The starting design is a nanobody modelled against a HicA family addiction module toxin from the Parcubacteria group. Residues are numbered sequentially along each chain, not by an antibody scheme. All structures and binding effects described here are inferred by computation, and none has been observed experimentally.

Target: MSPKQKLLNARELTSLAKQVGFVLSRQKGSHMIFYHATGTRLTIPDHGSKPLHPKIVKRILKDIDDATTP

Starting design: QVQLQESGGGLVQPGGSLRLSCAASGLRFSAAAMGWFRQAPGKEREFVAMIIEILNLIDYADSVKGRFTISRDNGKNTVYLQMDSLKPEDTAVYYCAANDVPPYDYDDPESYKSWGQGTQVTVSS

Folding the sequences together gives this model.
């Protein structure tokens, strides 16, 4: 694992998502389902403070960015 | 229309200090990532430091750890880079960069959408 690799958890990603306008819609098992006013859906695995897999973090950050890009 | 304006560059002797500032306007979210990159003549732009205030996340390039400190002014979109124990190899144009949403690869210049004009730092032996 690269020493510069970002390790984020569900709580941190939820905080970022809410800051840019995502709203929690429902919980589906261990997954939180969010929607943005633009209609974009975002799913975050709810592992609390446990770090998420890097590929999942990268996808979620990209989805948040895409939803807010004009 | 994010705008970034750097200041504080200059000429300094080895072992000296400089403090760079980057004033940002047009950022839409307090979750923004802000950072510093530098480019020496003949080299690619390289990561120096970044801050995501809402996550209390700060990271540095290995070459500057312990010598440089990034900080952000509370309630303002101004980021600082305190550079201590400067060496000739720190000579470069320093650029401020920002994203409204933190990129996963925050140490990659291609991840950032907004850039300042750059400020020259010269450490002469």
């Amino acid at each position: 694992m690269s020493p510069k690799q970002k390790l984020l958890n569900a709580r941190e990603l939820t905080s970022l998502a809410k800051q840019v306008g995502f709203v929690l819609s429902r919980q589906k098992g261990s997954h939180m389902i969010f929607y943005h006013a633009t209609g974009t859906r975002l799913t975050i695995p709810d592992h609390g403070s446990k770090p998420l897999h890097p590929k999942i973090v990268k996808r979620i950050l990209k989805d948040i960015d895409d939803a807010t890009t004009p | 229309q994010v705008q970034l304006q750097e200041s504080g560059g200059g000429l300094v002797q080895p072992g000296g200090s400089l403090r760079l500032s980057c004033a940002a306007s047009g950022l839409r979210f307090s979750a923004a990532a802000m950072g510093w990159f530098r480019q020496a003549p003949g080299k690619e732009r390289e990561f120096v430091a970044m801050i995501i205030e809402i996550l209390n996340l700060i990271d540095y390039a290995d070459s500057v750890k312990g010598r440089f400190t990034i900080s952000r002014d509370n309630g303002k979109n101004t980021v600082y880079l305190q550079m201590d124990s400067l060496k000739p190899e720190d000579t470069a144009v320093y650029y401020c960069a920002a994203n409204d949403v933190p990129p996963y690869d925050y140490d990659d210049p291609e991840s950032y959408k907004s850039w300042g004009q750059g400020t020259q730092v010269t450490v002469s032996s």

The binder's CDR1 lies against target Gln19, Val20 and Thr68, while CDR2 reaches Lys6, Glu12, Leu16 and Gln19. In CDR3, Tyr104 rests on target Pro54, Val57, Lys58 and Leu61, and also contacts Gln5 and Lys6. Binder Asp105 and Lys113 form salt bridges with target Lys58 and Asp65, respectively.

Each mutant is built on and compared with the template, the best design so far. Mutations always refer to the binder.

## Mutant 1

What does p.Ile54Pro + p.Tyr104Ala do? The calculation disfavors it and finds no reliable pose. Ile54 in CDR2 had leaned on target Gln19, and Tyr104 had covered the patch around target Leu61. Alanine cannot fill the ring's space and proline restricts the backbone, so either could be responsible.

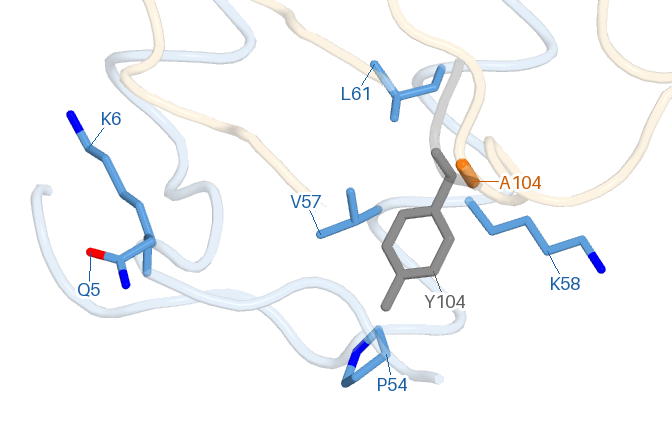
Close-up of p.Tyr104Ala near target Pro54, Val57, Lys58 and Leu61, with the old side chain gray, the new one orange and target residues blue. Here and below, any dashes link polar atoms that lie close in one sampled model; a bond that most other predictions lack is treated as absent in the text.

## Mutant 2

How does p.Arg28Pro + p.Tyr104Val + p.Tyr106His fare? Predicted affinity decreases, and the binder's placement becomes uncertain. In the template, Arg28 and Tyr106 hydrogen-bond to the target backbone at Thr68 and Lys4, respectively. Proline cannot donate such a bond, and valine offers much less packing surface than Tyr104.

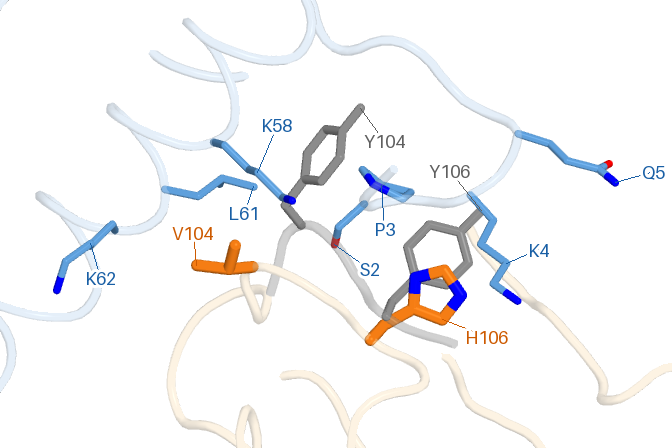
Positions of p.Tyr104Val + p.Tyr106His beside target Lys4, Gln5, Lys58 and Leu61.

## Mutant 3

What follows from p.Val101Leu + p.Lys113Asn in CDR3? The pair is predicted to destabilize the complex greatly, leaving no dependable pose. Val101 had nestled against target Ile64 and Asp65, while Lys113 had paired with Asp65 and hydrogen-bonded to Thr69. Neutral asparagine cannot keep the salt bridge, and the longer leucine may crowd the helix.

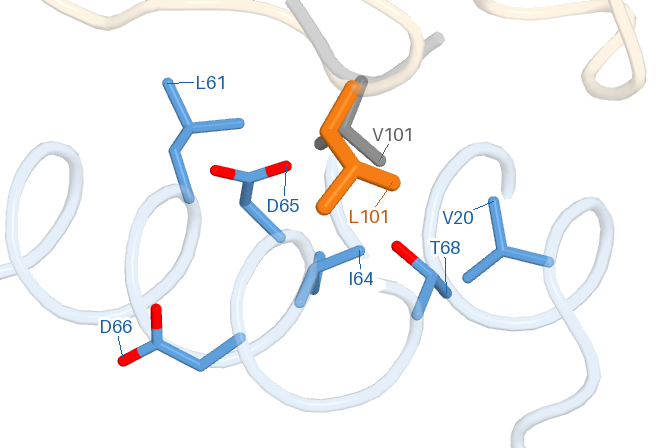
The p.Val101Leu side chain, laid onto the template's pose, near target Ile64, Asp65 and Thr68.

## Mutant 4

How does CDR1 respond to p.Arg28Pro + p.Ser30Asn? This mutant is disfavored by the calculation. The original residues hydrogen-bond to the target's Thr68 backbone and Gln19, respectively. Proline may also distort the loop, but without a trustworthy pose the cause stays open.

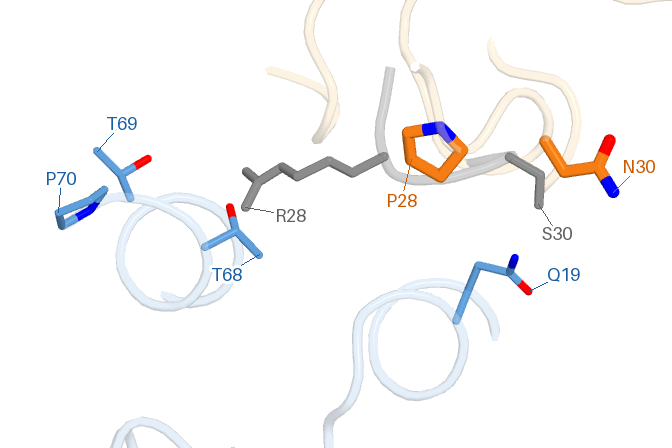
View of p.Arg28Pro + p.Ser30Asn with target Gln19, Thr68 and Thr69.

## Mutant 5

What happens with p.Leu55Asn + p.Val101Lys? Predicted affinity decreases sharply, and no convincing pose emerges. Leu55 had packed against target Glu12 and Leu16, and Val101 against Ile64 and Asp65. Both replacements put polar groups where hydrocarbon sat, which probably costs more than lysine could gain from the nearby aspartate.

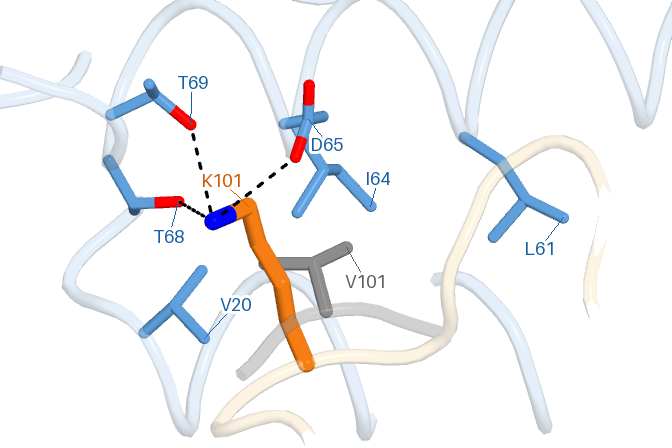
Close-up of p.Val101Lys among target Leu61, Ile64 and Asp65.

## Mutant 6

What is the effect of p.Ala31Ile + p.Asp100Pro + p.Tyr104Phe? It is predicted to stabilize the complex, and this mutant becomes the template. In CDR1, the larger Ile31 reaches target Val20 as well as Gln19. Phe104 gives up the tyrosine's contacts with target Gln5 and Lys6 but stays on Pro54, Val57, Lys58 and Leu61. Position 100 has no steady contact before or after, though proline may stiffen CDR3.

The pose also shifts. Binder Arg28 now bonds to the target's Gln19 backbone, Ile54 meets target Leu16, and Leu55 meets target Leu8, while binder Phe29 and Ser30 lose their contacts. No single mutation can take the credit.

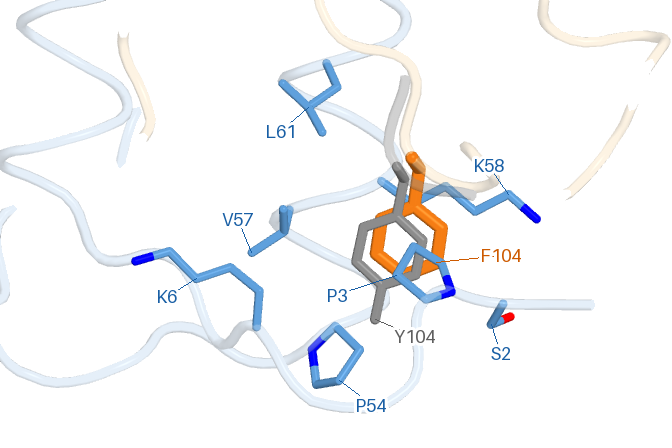
The p.Tyr104Phe site with target Pro54, Val57, Lys58 and Leu61.

## Mutant 7

What about p.Ile52Thr + p.Leu57Ile in CDR2? The calculation favors this pair, so it joins the template. Neither residue at position 52 touches the target steadily, and Ile57 only grazes target Lys6, where leucine had packed. Binder Asn99 gains a hydrogen bond to target Asp65, perhaps through a small loop adjustment. The mutated residues' own contacts do not explain the improvement.

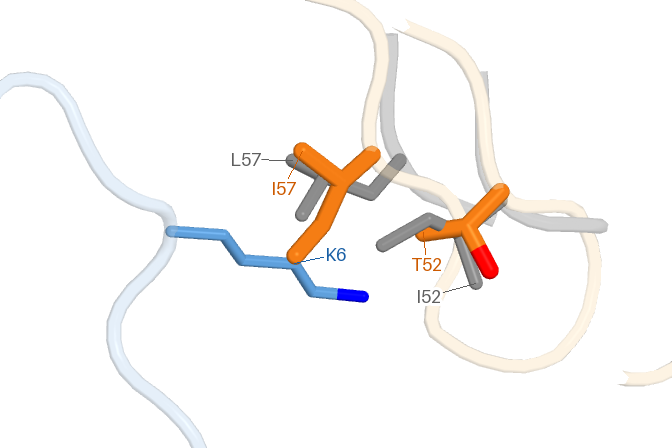
View of p.Ile52Thr + p.Leu57Ile with target Lys6.

## Mutant 8

How does CDR3 take p.Pro102Leu + p.Pro103Ile + p.Lys113Arg? Predicted affinity decreases steeply. Leu102 adds target Gln5 and Leu61 to proline's Leu16 contact, and position 103 remains peripheral. Arg113 keeps the salt bridge to target Asp65 and hydrogen-bonds to Thr68 and Thr69. However, binder Ile31 trades target Val20 for Leu16, and Leu55 loses a backbone hydrogen bond to target Lys6. The prolines may hold a loop shape that matters more than the added contacts.

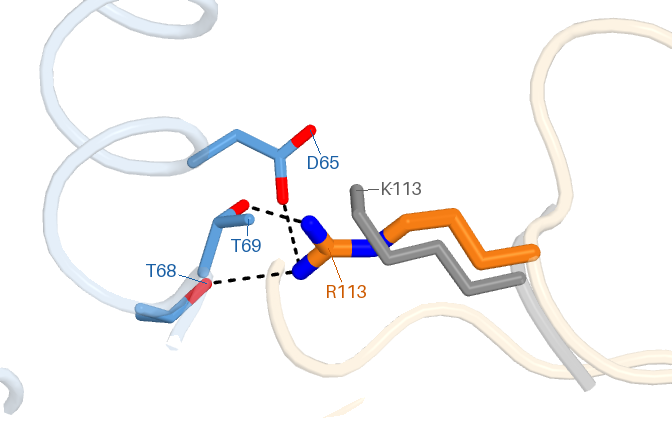
Close-up of p.Lys113Arg beside target Asp65, Thr68 and Thr69.

## Mutant 9

What comes of p.Ile31Val + p.Asn56Arg + p.Phe104Tyr? Predicted affinity is essentially unchanged, and the template stays. Val31 only brushes target Gln19 and Val20, where isoleucine had packed, and position 56 still just skims target Lys6. Tyr104 hydrogen-bonds to target Gln5 but leaves Pro54. New contacts elsewhere, including binder Leu55 on target Leu16, may offset the losses.

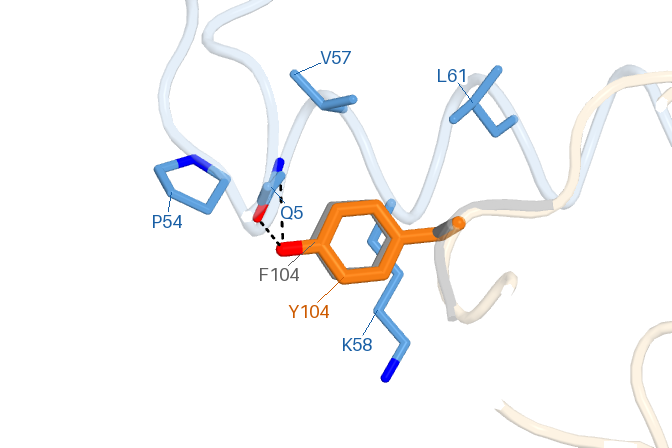
The p.Phe104Tyr site with target Gln5, Pro54, Val57, Lys58 and Leu61.

## Mutant 10

Where does p.Ile31Thr + p.Asn99Ile lead? It is strongly disfavored by the calculation. Thr31 keeps target Gln19 and Val20 and adds Leu16, but brings a hydroxyl to a largely hydrophobic spot. Ile99 cannot make asparagine's hydrogen bond to target Asp65, and binder Lys113 slips off target Thr69. Mismatched polarity at either site is a plausible cause.

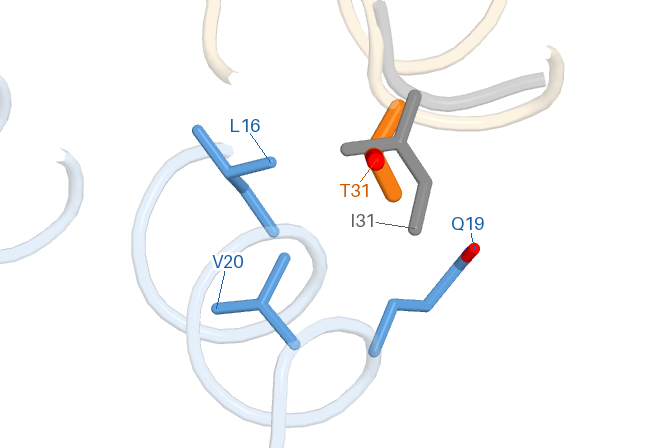
View of p.Ile31Thr against target Leu16, Gln19 and Val20.

## Mutant 11

What does p.Asp59Leu + p.Phe104Leu change? It is predicted to destabilize the complex severely, with no settled pose. Asp59 in CDR2 had only lightly touched target Lys4, whereas Phe104 had spanned the patch around target Leu61. Leucine is hydrophobic but lacks the broad, flat ring, which may matter. The charge lost at position 59 could also contribute.

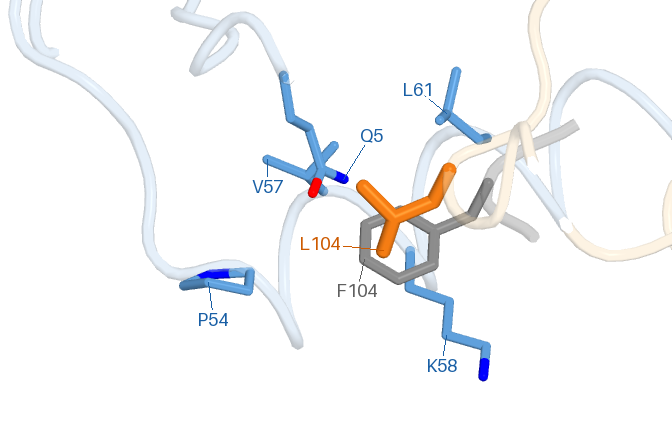
Close-up of p.Phe104Leu near target Pro54, Val57, Lys58 and Leu61.

## Mutant 12

How does p.Leu55Pro + p.Asn99His + p.Phe104Gly compare? Predicted affinity decreases. Pro55 keeps target Leu8 and adds Leu16, but loses the backbone hydrogen bond to Lys6, as expected for a residue without an amide hydrogen. His99 preserves the bond to target Asp65. Gly104 leaves the ring's patch almost bare, and binder Val101 loses target Ile64 and Thr68, so reduced CDR3 packing is a likely contributor.

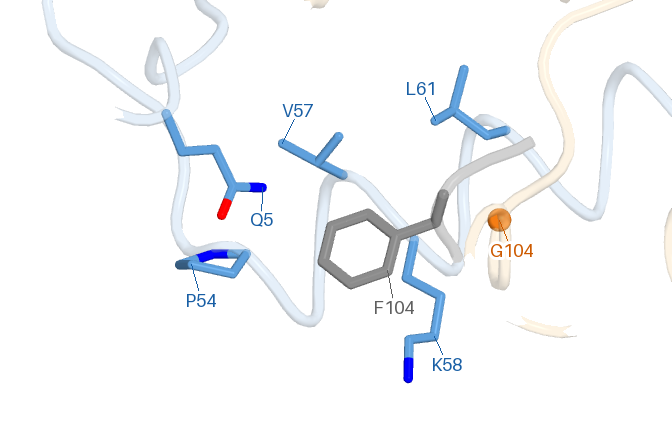
The p.Phe104Gly site facing target Pro54, Val57, Lys58 and Leu61.

## Mutant 13

What results from p.Ile54Val + p.Phe104Tyr? The calculation rates it about level with the template, which is retained. Val54 rests on target Leu16 as isoleucine does. Tyr104 loses target Pro54 but holds Val57, Lys58 and Leu61. Both swaps preserve side-chain character, and the two aromatic rings appear roughly interchangeable.

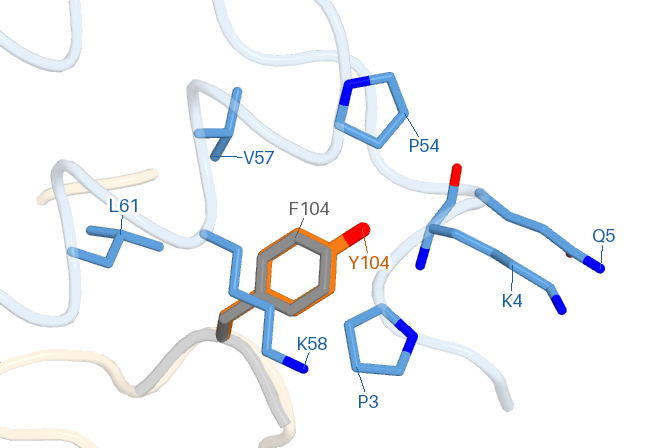
View of p.Phe104Tyr with target Gln5, Val57, Lys58 and Leu61.

## Mutant 14

What is the outcome of p.Pro103Phe + p.Phe104Gln? The calculation heavily disfavors it and cannot place the binder reliably. Pro103 had merely grazed target Leu61, while Phe104 had packed against it. Polar glutamine probably suits that surface poorly, and a ring one position earlier, at the cost of a proline, does not make up for it.

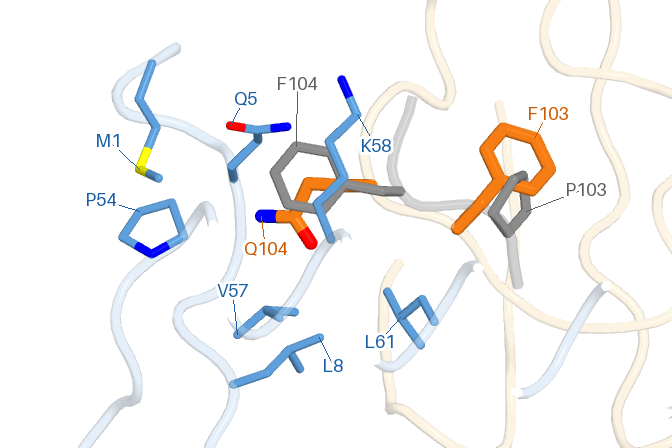
Close-up of p.Pro103Phe + p.Phe104Gln near target Val57, Lys58 and Leu61.

## Mutant 15

How does p.Ile54Phe + p.Ile57Asn + p.Phe104Ala perform? It is predicted to destabilize the complex. Phe54 adds target Glu12 to the Leu16 contact, and position 57 still scarcely reaches target Lys6. Ala104 retains only target Lys58, and binder Ile31 moves from target Val20 to Leu16. Extra bulk in CDR2 apparently cannot replace the CDR3 ring.

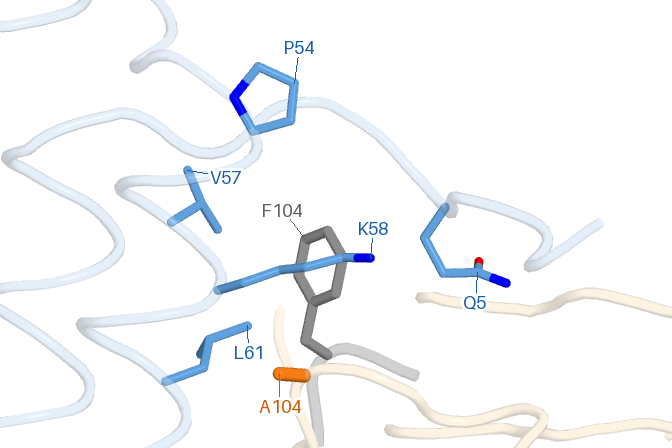
The p.Phe104Ala site opposite target Pro54, Val57, Lys58 and Leu61.

## Mutant 16

What does p.Asn56Asp + p.Ile57Tyr bring? Predicted affinity decreases. Both original residues lightly touch target Lys6. Tyr57 now packs against it, while Asp56 makes no steady contact despite its complementary charge. These contacts offer no clear reason for the decline.

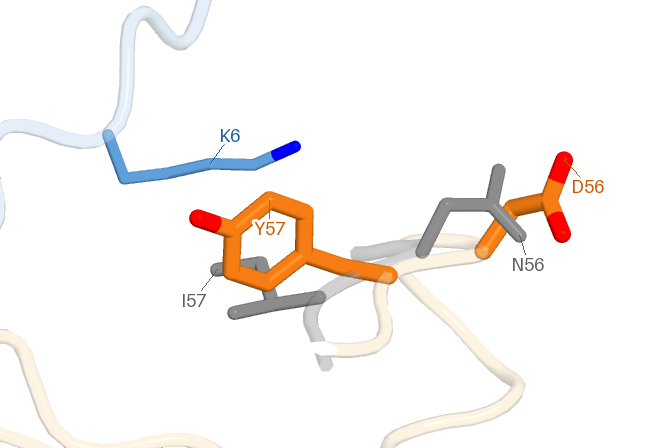
View of p.Asn56Asp + p.Ile57Tyr beside target Lys6.

## Mutant 17

What happens with p.Asp59Leu + p.Val101Thr + p.Asp105His? The combination is disfavored by the calculation. Position 59 remains barely in reach of target Lys4. Thr101 keeps target Ile64 and Thr68 but loses Asp65, and His105 only brushes target Lys58, where aspartate had formed a salt bridge. Losing that charge pair probably contributes.

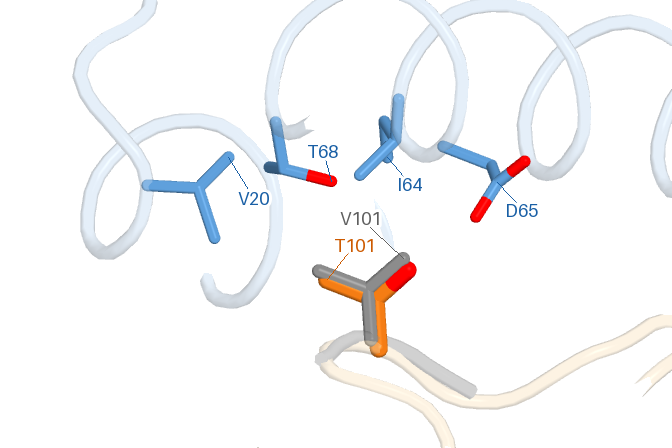
Close-up of p.Val101Thr with target Val20, Ile64, Asp65 and Thr68.

## What this target wants

The best design overall is mutant 7, carrying p.Ala31Ile + p.Ile52Thr + p.Leu57Ile + p.Asp100Pro + p.Tyr104Phe. The calculation favors it strongly over the start, although its modelled interface is only moderately certain.

Final design: QVQLQESGGGLVQPGGSLRLSCAASGLRFSIAAMGWFRQAPGKEREFVAMITEILNIIDYADSVKGRFTISRDNGKNTVYLQMDSLKPEDTAVYYCAANPVPPFDYDDPESYKSWGQGTQVTVSS

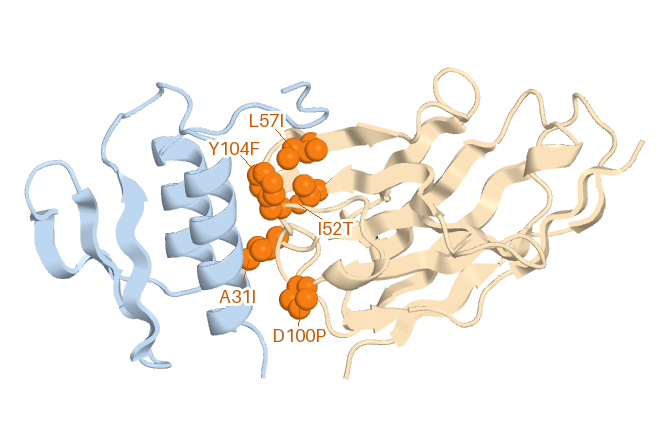
The whole final complex, with the target pale blue, the binder pale orange and side chains that differ from the start as orange spheres.

Because every mutant combines mutations, preferences at single positions are inferences. The predictions most consistently favor phenylalanine or tyrosine at binder position 104, over target Val57, Lys58 and Leu61. Around it, they favor aliphatic side chains: Ile31 on target Gln19 and Val20, isoleucine or valine at 54 on target Leu16, Leu55 on target Leu8, and Val101 on target Ile64 and Thr68.

The favored polar contacts are binder Asp105 with target Lys58, binder Lys113 and Asn99 with target Asp65, and binder Arg28 with the target's Gln19 backbone. The predictions argue against nonaromatic residues at 104, polar residues at 31, 55 or 101, removing either salt bridge, replacing the prolines at 102 and 103, and introducing proline at 28, 54 or 55.